The target, an HTH HARE-type domain-containing protein from Methylobacterium, had the sequence: MPEDKPFVVEGYEVPTRIVDAAMQEIGSRSGFRAGEIQAFLVESGVPTAAVDPKYGPWGPANRIADRLLQRARRAGLIEYRKGLWHRRPSAGARTAAGT

The starting design, a 78-residue minibinder, had the sequence: MKKNLSKKESEKVLRKIIRKDIKGYSKQYNLAVPGELMDAYNDVIHSANLKSDEELPPTLSEDDVDRLVYEEWKKFMQ

Backbone model:
Amino acid sequence: MPEDKPFVVEGYEVPTRIVDAAMQEIGSRSGFRAGEIQAFLVESGVPTAAVDPKYGPWGPANRIADRLLQRARRAGLIEYRKGLWHRRPSAGARTAAGT
Amino acid sequence: MKKNLSKKESEKVLRKIIRKDIKGYSKQYNLAVPGELMDAYNDVIHSANLKSDEELPPTLSEDDVDRLVYEEWKKFMQ
Repeated sequence: MPEDKPFVVEGYEVPTRIVDAAMQEIGSRSGFRAGEIQAFLVESGVPTAAVDPKYGPWGPANRIADRLLQRARRAGLIEYRKGLWHRRPSAGARTAAGT
Repeated sequence: MKKNLSKKESEKVLRKIIRKDIKGYSKQYNLAVPGELMDAYNDVIHSANLKSDEELPPTLSEDDVDRLVYEEWKKFMQ
């Protein structure tokens, strides 16, 4: 099911390649802060200055990172605990058989 | 969902939640330090998304939640 809608955050349309790379980073880490994903996005080329000033003086990378993290949480992939994001084990597959 | 709230009603409820969360989470950080300010903001954003998911009907978009948190945060910091 291809996505036809662009991913736009605070007036910035995020390239699909960057979205995909950021989601891979989220899935590859454990015990990480949102700022690590924000830094990854900036290194990937997301602007550090405001694109649309009505959303405030900051660039969109923080909002992009958070939105991706919340989507991953809603999908059951990660959970937030005490300032850190943690990878959830496979919810339906983990049983005593895995010990 | 527990209530038949309109989008405007959901915004009012979420703003109240956000204001309470801003006061609580901001006390855990030195807001004069940019990294700590960002951490406090991220805690508030996460709490707002979680509580919106748990307590409100699905009338608020991701953009709505981001906007509401920013607006309440800006009021708090003034």

The site centred on a helical stretch of the target bearing R63, R67, R71, R73 and R74, with D66 and Q70 among them. Aromatic residues flanked it: Y80 and W85 in strands, Y55 in a helix and W58 in a loop. The binder met this surface with helices 2 and 3. Both chains happened to have a D66 and an R67; all mutations were in the binder. Nothing was measured: the structures were computed, and each effect on binding reflects how a prediction model judged the interface.

Each design was compared with its parent, the best so far, initially the starting design. With D43M and N49S, predicted binding was reduced. Binder D43 had hydrogen-bonded to target Y80, while binder N49 had rested against target Q70 and hydrogen-bonded to R74. Methionine cannot replace a carboxylate and serine has less reach, so these links may have suffered, but the design could not be placed reliably on the target.

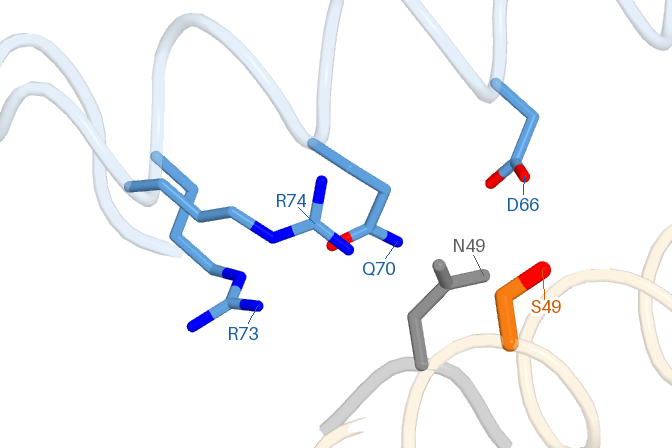
N49S near target D66, Q70, R73 and R74, with the old side chain gray, the new one orange and target residues blue. In every panel, a dashed line is a polar contact in that particular model; the discussion ignores those that don't recur across predictions.

I45D with H46M greatly reduced predicted binding. In the parent, I45 lay against target D66 and H46 against target Y80. No dependable arrangement emerged for the mutant. Setting an aspartate beside the target's own aspartate plausibly caused repulsion, although losing the histidine ring may also have mattered.

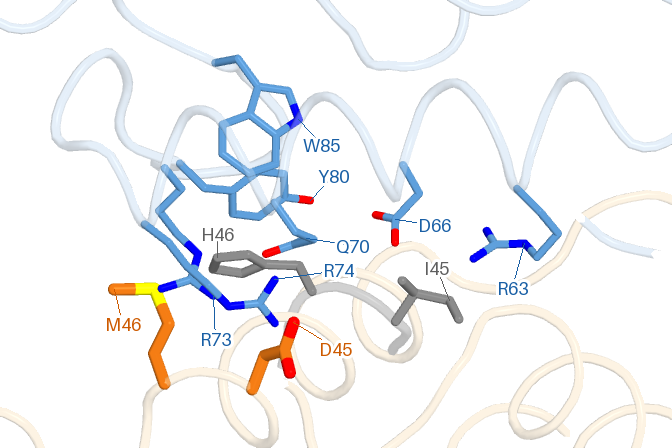
I45D and H46M, overlaid on the parent's pose, near target D66, Y80 and W85.

D43Q and E62Q together also brought a large reduction in predicted binding. Binder E62 had lain along target R67 and formed salt bridges with R71 and R74, and binder D43 had bonded to target Y80. Amides can still make hydrogen bonds, but they lack the charge that complements an arginine-rich surface. The new contacts were uncertain, and neither mutation could be singled out.

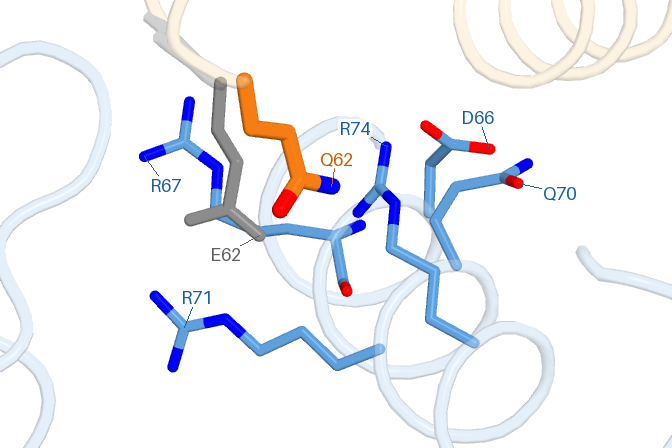
E62Q, overlaid on the parent's pose, near target R67, R71 and R74.

I45D combined with D66A sharply reduced predicted binding. Binder D66 had touched target R63 and paired with target R67, while sitting close to the like charge of target D66. Alanine would remove that repulsion along with the salt bridge, and binder D45 would bring another acid toward target D66. This remained an inference, since the complex was poorly defined.

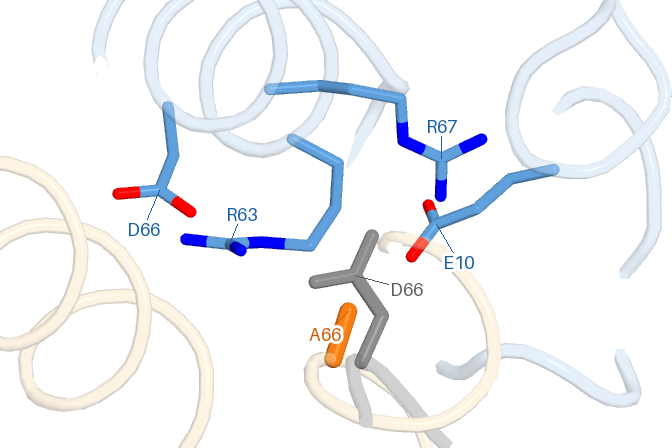
D66A, overlaid on the parent's pose, near target R63, D66 and R67.

The design with I45V and H46K showed reduced predicted binding. Binder V45 contacted target R63 and D66, and binder K46 lay against target Y80 and W85. New contacts appeared elsewhere, including a hydrogen bond from binder N42 to target R63, while binder D43 lost its bond to target Y80 and binder D66 its packing against target R63. These mixed changes did not clearly explain the decline.

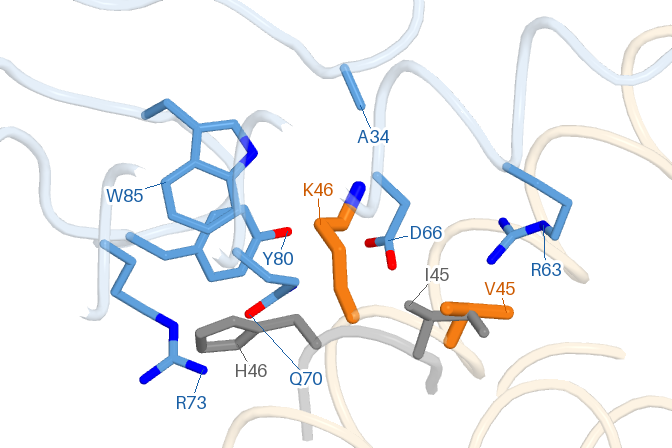
I45V and H46K with target R63, D66, Y80 and W85.

L50K with E62V left predicted binding essentially unchanged, and the parent was retained. Binder position 50 only grazed target R73, as leucine or lysine. Binder V62 gave up the glutamate's salt bridges but nestled against target R67, Q70 and R74 as the binder shifted. Added packing, including that of binder D63 and D66 against target R67, may have offset the lost charge.

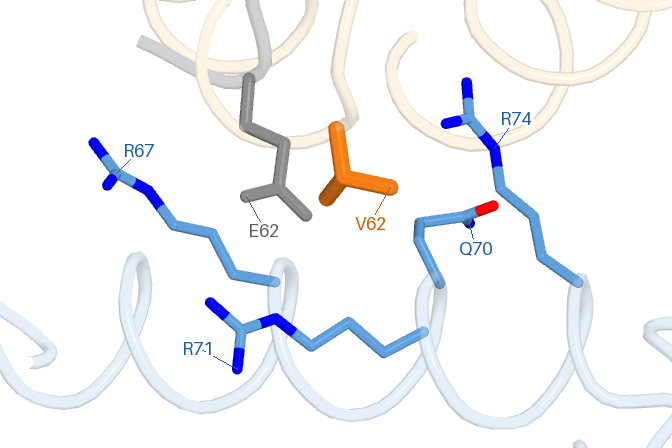
E62V with target R67, Q70, R71 and R74.

When L50F accompanied E62Q, predicted binding was greatly reduced. A bulky ring replaced a leucine at the fringe of target R73, the charge that had paired with target R71 and R74 disappeared, and the binder's placement became uncertain. Charge loss alone seemed an insufficient explanation, because a neutral valine had been tolerated at binder position 62.

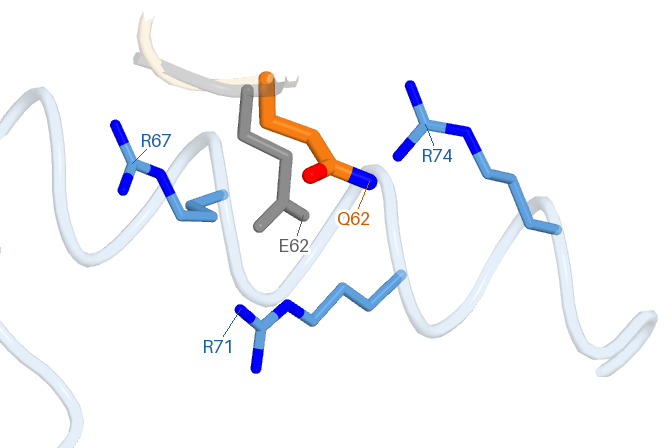
E62Q, overlaid on the parent's pose, beside target R67, R71 and R74.

With Y41M and E62Y, predicted binding was about unchanged, and neither was carried forward. Binder M41 kept the original tyrosine's contact with target W58 but not with R63. Binder Y62 lay against target R67 and R74. Arginine offers a long hydrocarbon stem and a flat face as well as a charge, so packing may again have stood in for salt bridges.

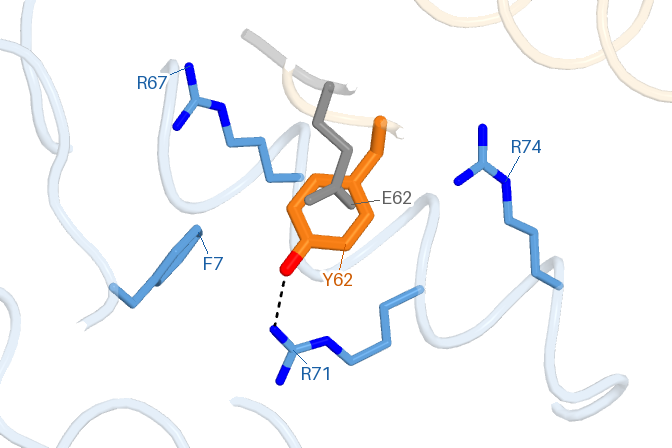
E62Y with target F7, R67, R71 and R74.

L50Q and E62K strongly reduced predicted binding. Binder L50 had little contact to lose, whereas E62K reversed a charge facing target R71 and R74. Repulsion was a likely contributor, though there was no trustworthy structure to confirm it.

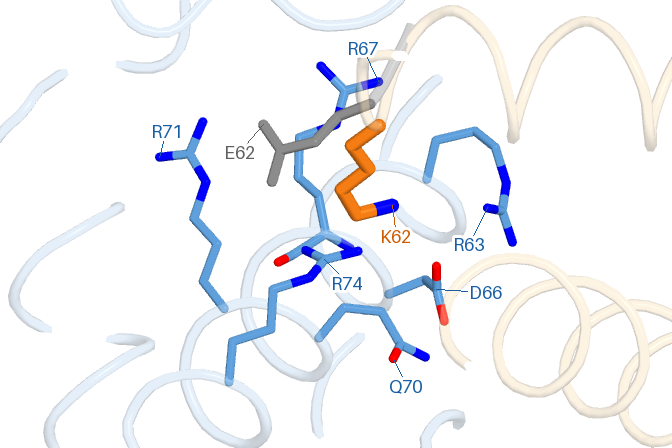
E62K, overlaid on the parent's pose, near target R67, R71 and R74.

E62R with D63L likewise left predicted binding much reduced. Besides reversing the charge at binder position 62, this design removed the carboxylate through which binder D63 had paired with target R67. Its placement was unresolved, perhaps because helix 3 now matched the target's positive charge poorly.

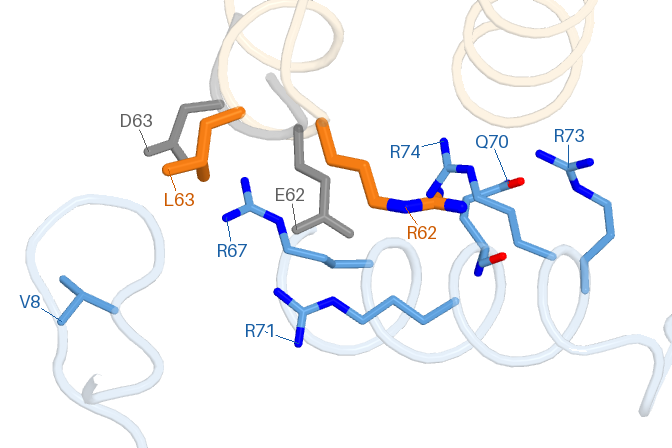
E62R and D63L, overlaid on the parent's pose, near target R67, R71 and R74.

L50I with E62D greatly improved predicted binding, and this design became the parent. Where leucine had only skimmed target R73, binder I50 fitted against both R73 and Y80. The shorter acid, binder D62, formed salt bridges with target R67 and R74 rather than R71 and R74. Binder H46 also gained hydrogen bonds to target D66 and W85, although binder N49 lost its bond to target R74. The pair appeared to seat helix 2 more snugly, but neither mutation was tested alone.

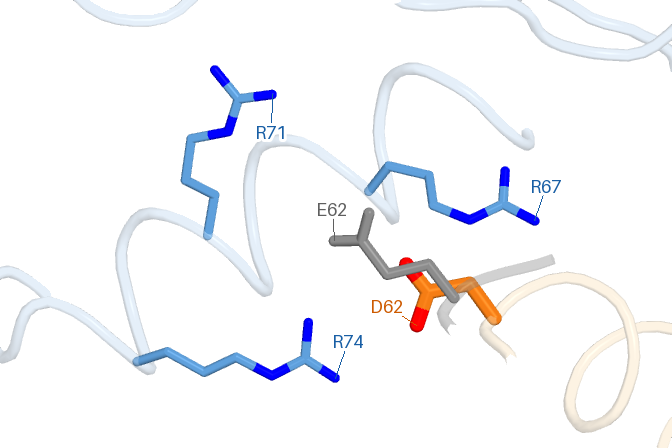
E62D with target R67, R71 and R74.

In the new parent, D53N and D66E caused a large reduction in predicted binding. Binder D53 had formed salt bridges with target R73 and R74, which the neutral asparagine scarcely reached. Binder E66 kept the salt bridges to target R63 and R67 but lost the aspartate's packing against Y55 and R63. The links from binder D39 to target R33 and from binder H46 to target W85 also vanished, suggesting a disturbance beyond the mutated sites.

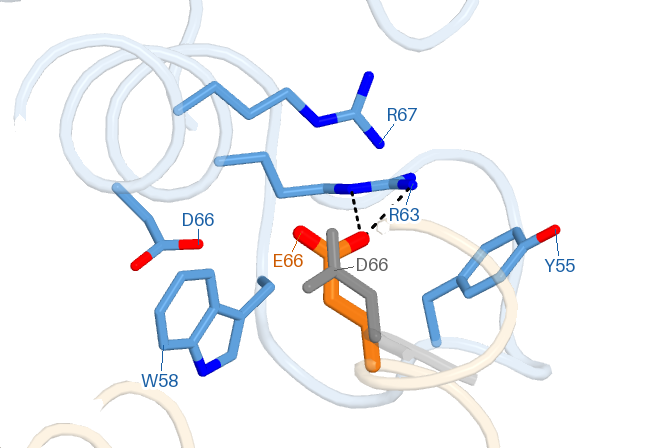
D66E with target Y55, R63, D66 and R67.

Combining D43R with N49D reduced predicted binding by a wide margin. Binder D43 had hydrogen-bonded to target Y80, and in this parent N49 bonded to target D66 while resting on Q70. An aspartate there would face another acid, and the arginine would add positive charge near a basic surface. Either could have been responsible, as no reliable complex emerged.

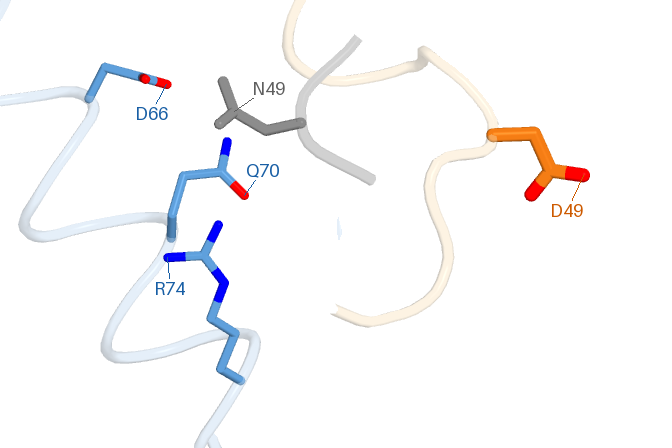
N49D, overlaid on the parent's pose, near target D66, Q70 and R74.

For D53E with R67K, predicted binding was also greatly reduced. Both charges were conserved, and binder E53 still paired with target R73 and R74. However, binder K67 made no lasting contact where arginine had leaned on target Y55, and binder D39, H46 and D62 lost their polar links to target R33, W85 and R67, respectively. Side-chain length and shape apparently mattered even with charge preserved.

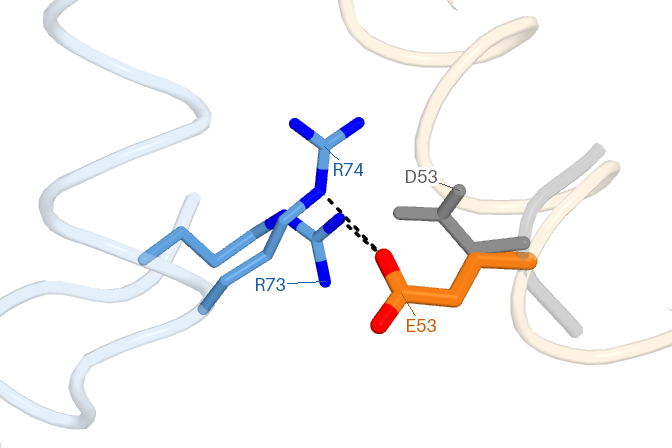
D53E with target R73 and R74.

D53K and Y70G produced a steep reduction in predicted binding. Lysine reversed the charge facing target R73 and R74, while glycine removed a ring that had covered target Y55, G56, P57 and W58. Glycine may also have loosened helix 3, but the mutant's contacts could not be established.

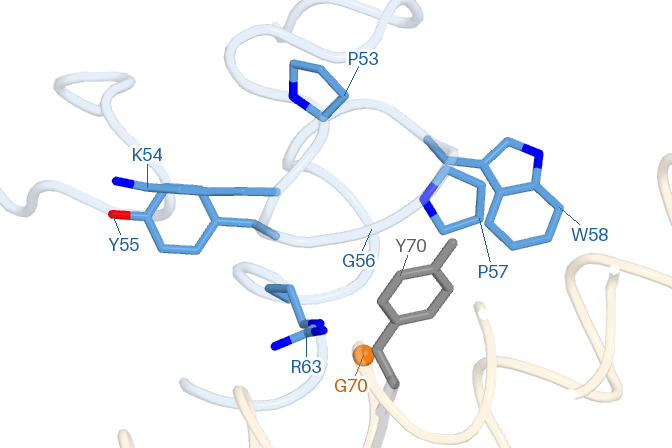
Y70G near target Y55, G56, P57 and W58.

With I45N and H46N, predicted binding was much reduced. Binder I45 had lain against target D66, and binder H46 had fitted among target D66, Y80 and W85, hydrogen-bonding to D66 and W85. Small amides probably could not reproduce that blend of packing and bonding, although the binder's position was too uncertain to tell.

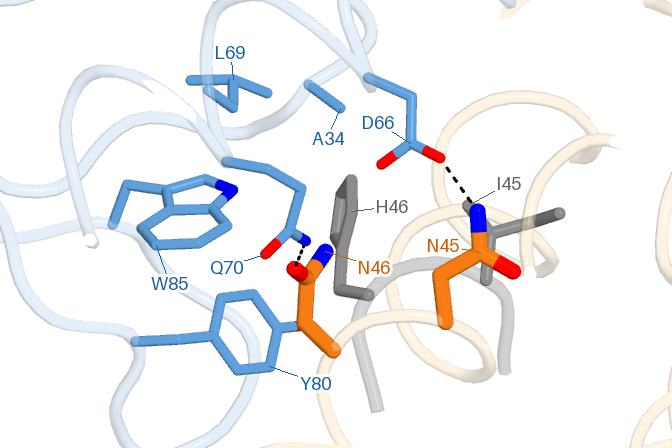
I45N and H46N near target D66, Y80 and W85.

M38K with N49H improved predicted binding, and both mutations were kept. Binder K38 preserved methionine's contact with target W58 and added a hydrogen bond to target Q38, as suits a long stem with a polar tip. Binder H49 stayed against target Q70 without asparagine's bond to D66, and binder D62 lost its salt bridge to target R67. The new bond may have helped, but the gain could not be assigned to either mutation.

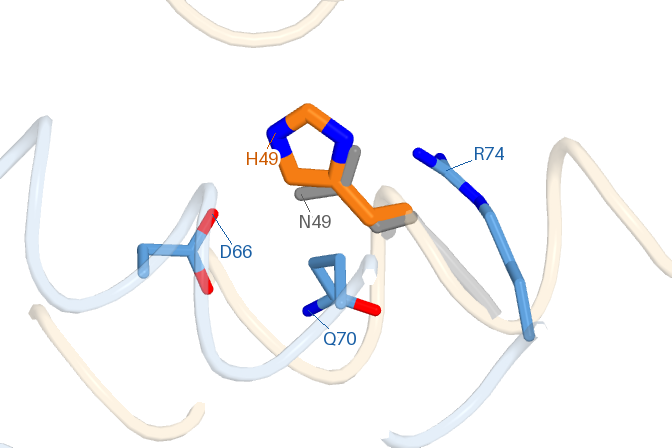
N49H with target D66, Q70 and R74.

This design, carrying M38K, N49H, L50I and E62D, was the best overall, with a confidently modelled interface and predicted binding greatly improved over the start. Its sequence was: MKKNLSKKESEKVLRKIIRKDIKGYSKQYNLAVPGELKDAYNDVIHSAHIKSDEELPPTLSDDDVDRLVYEEWKKFMQ

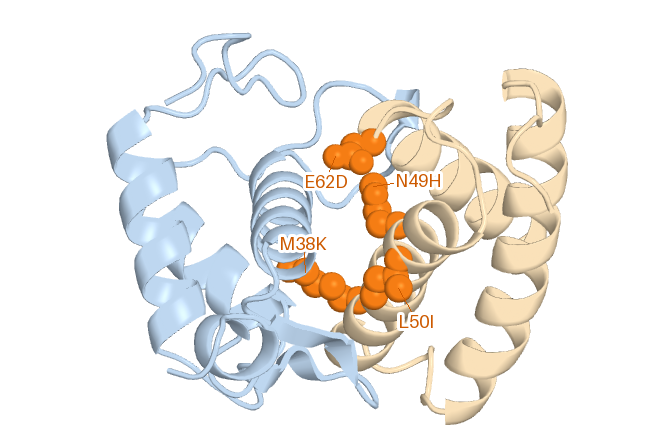
The final complex, with the target pale blue, the binder pale orange and the side chains from M38K, N49H, L50I and E62D as orange spheres.

The predictions favored a binder that met the target's arginines with short acids: D53 facing target R73 and R74, D62 facing R74, and D63 and D66 facing R63 and R67. On helix 2 they favored D43 bonding to target Y80, I45 against target D66, H46 bridging target D66 and W85, and a branched I50 against target R73 and Y80. Binder K38 and Y41 covered target W58, binder H49 rested on target Q70, and binder R67 and Y70 lay against target Y55. Because mutations came in pairs, these preferences for single positions remained inferences.

The predictions disfavored positive charge at binder positions 43, 53 and 62, new acids at 45 or 49 beside target D66, and loss of the rings of binder H46 and Y70. Binder position 62 tolerated valine or tyrosine that packed against the arginines, whereas both designs with glutamine there fared badly. Even a pair of charge-preserving mutations was costly, suggesting that this target called for a close match of shape as well as charge.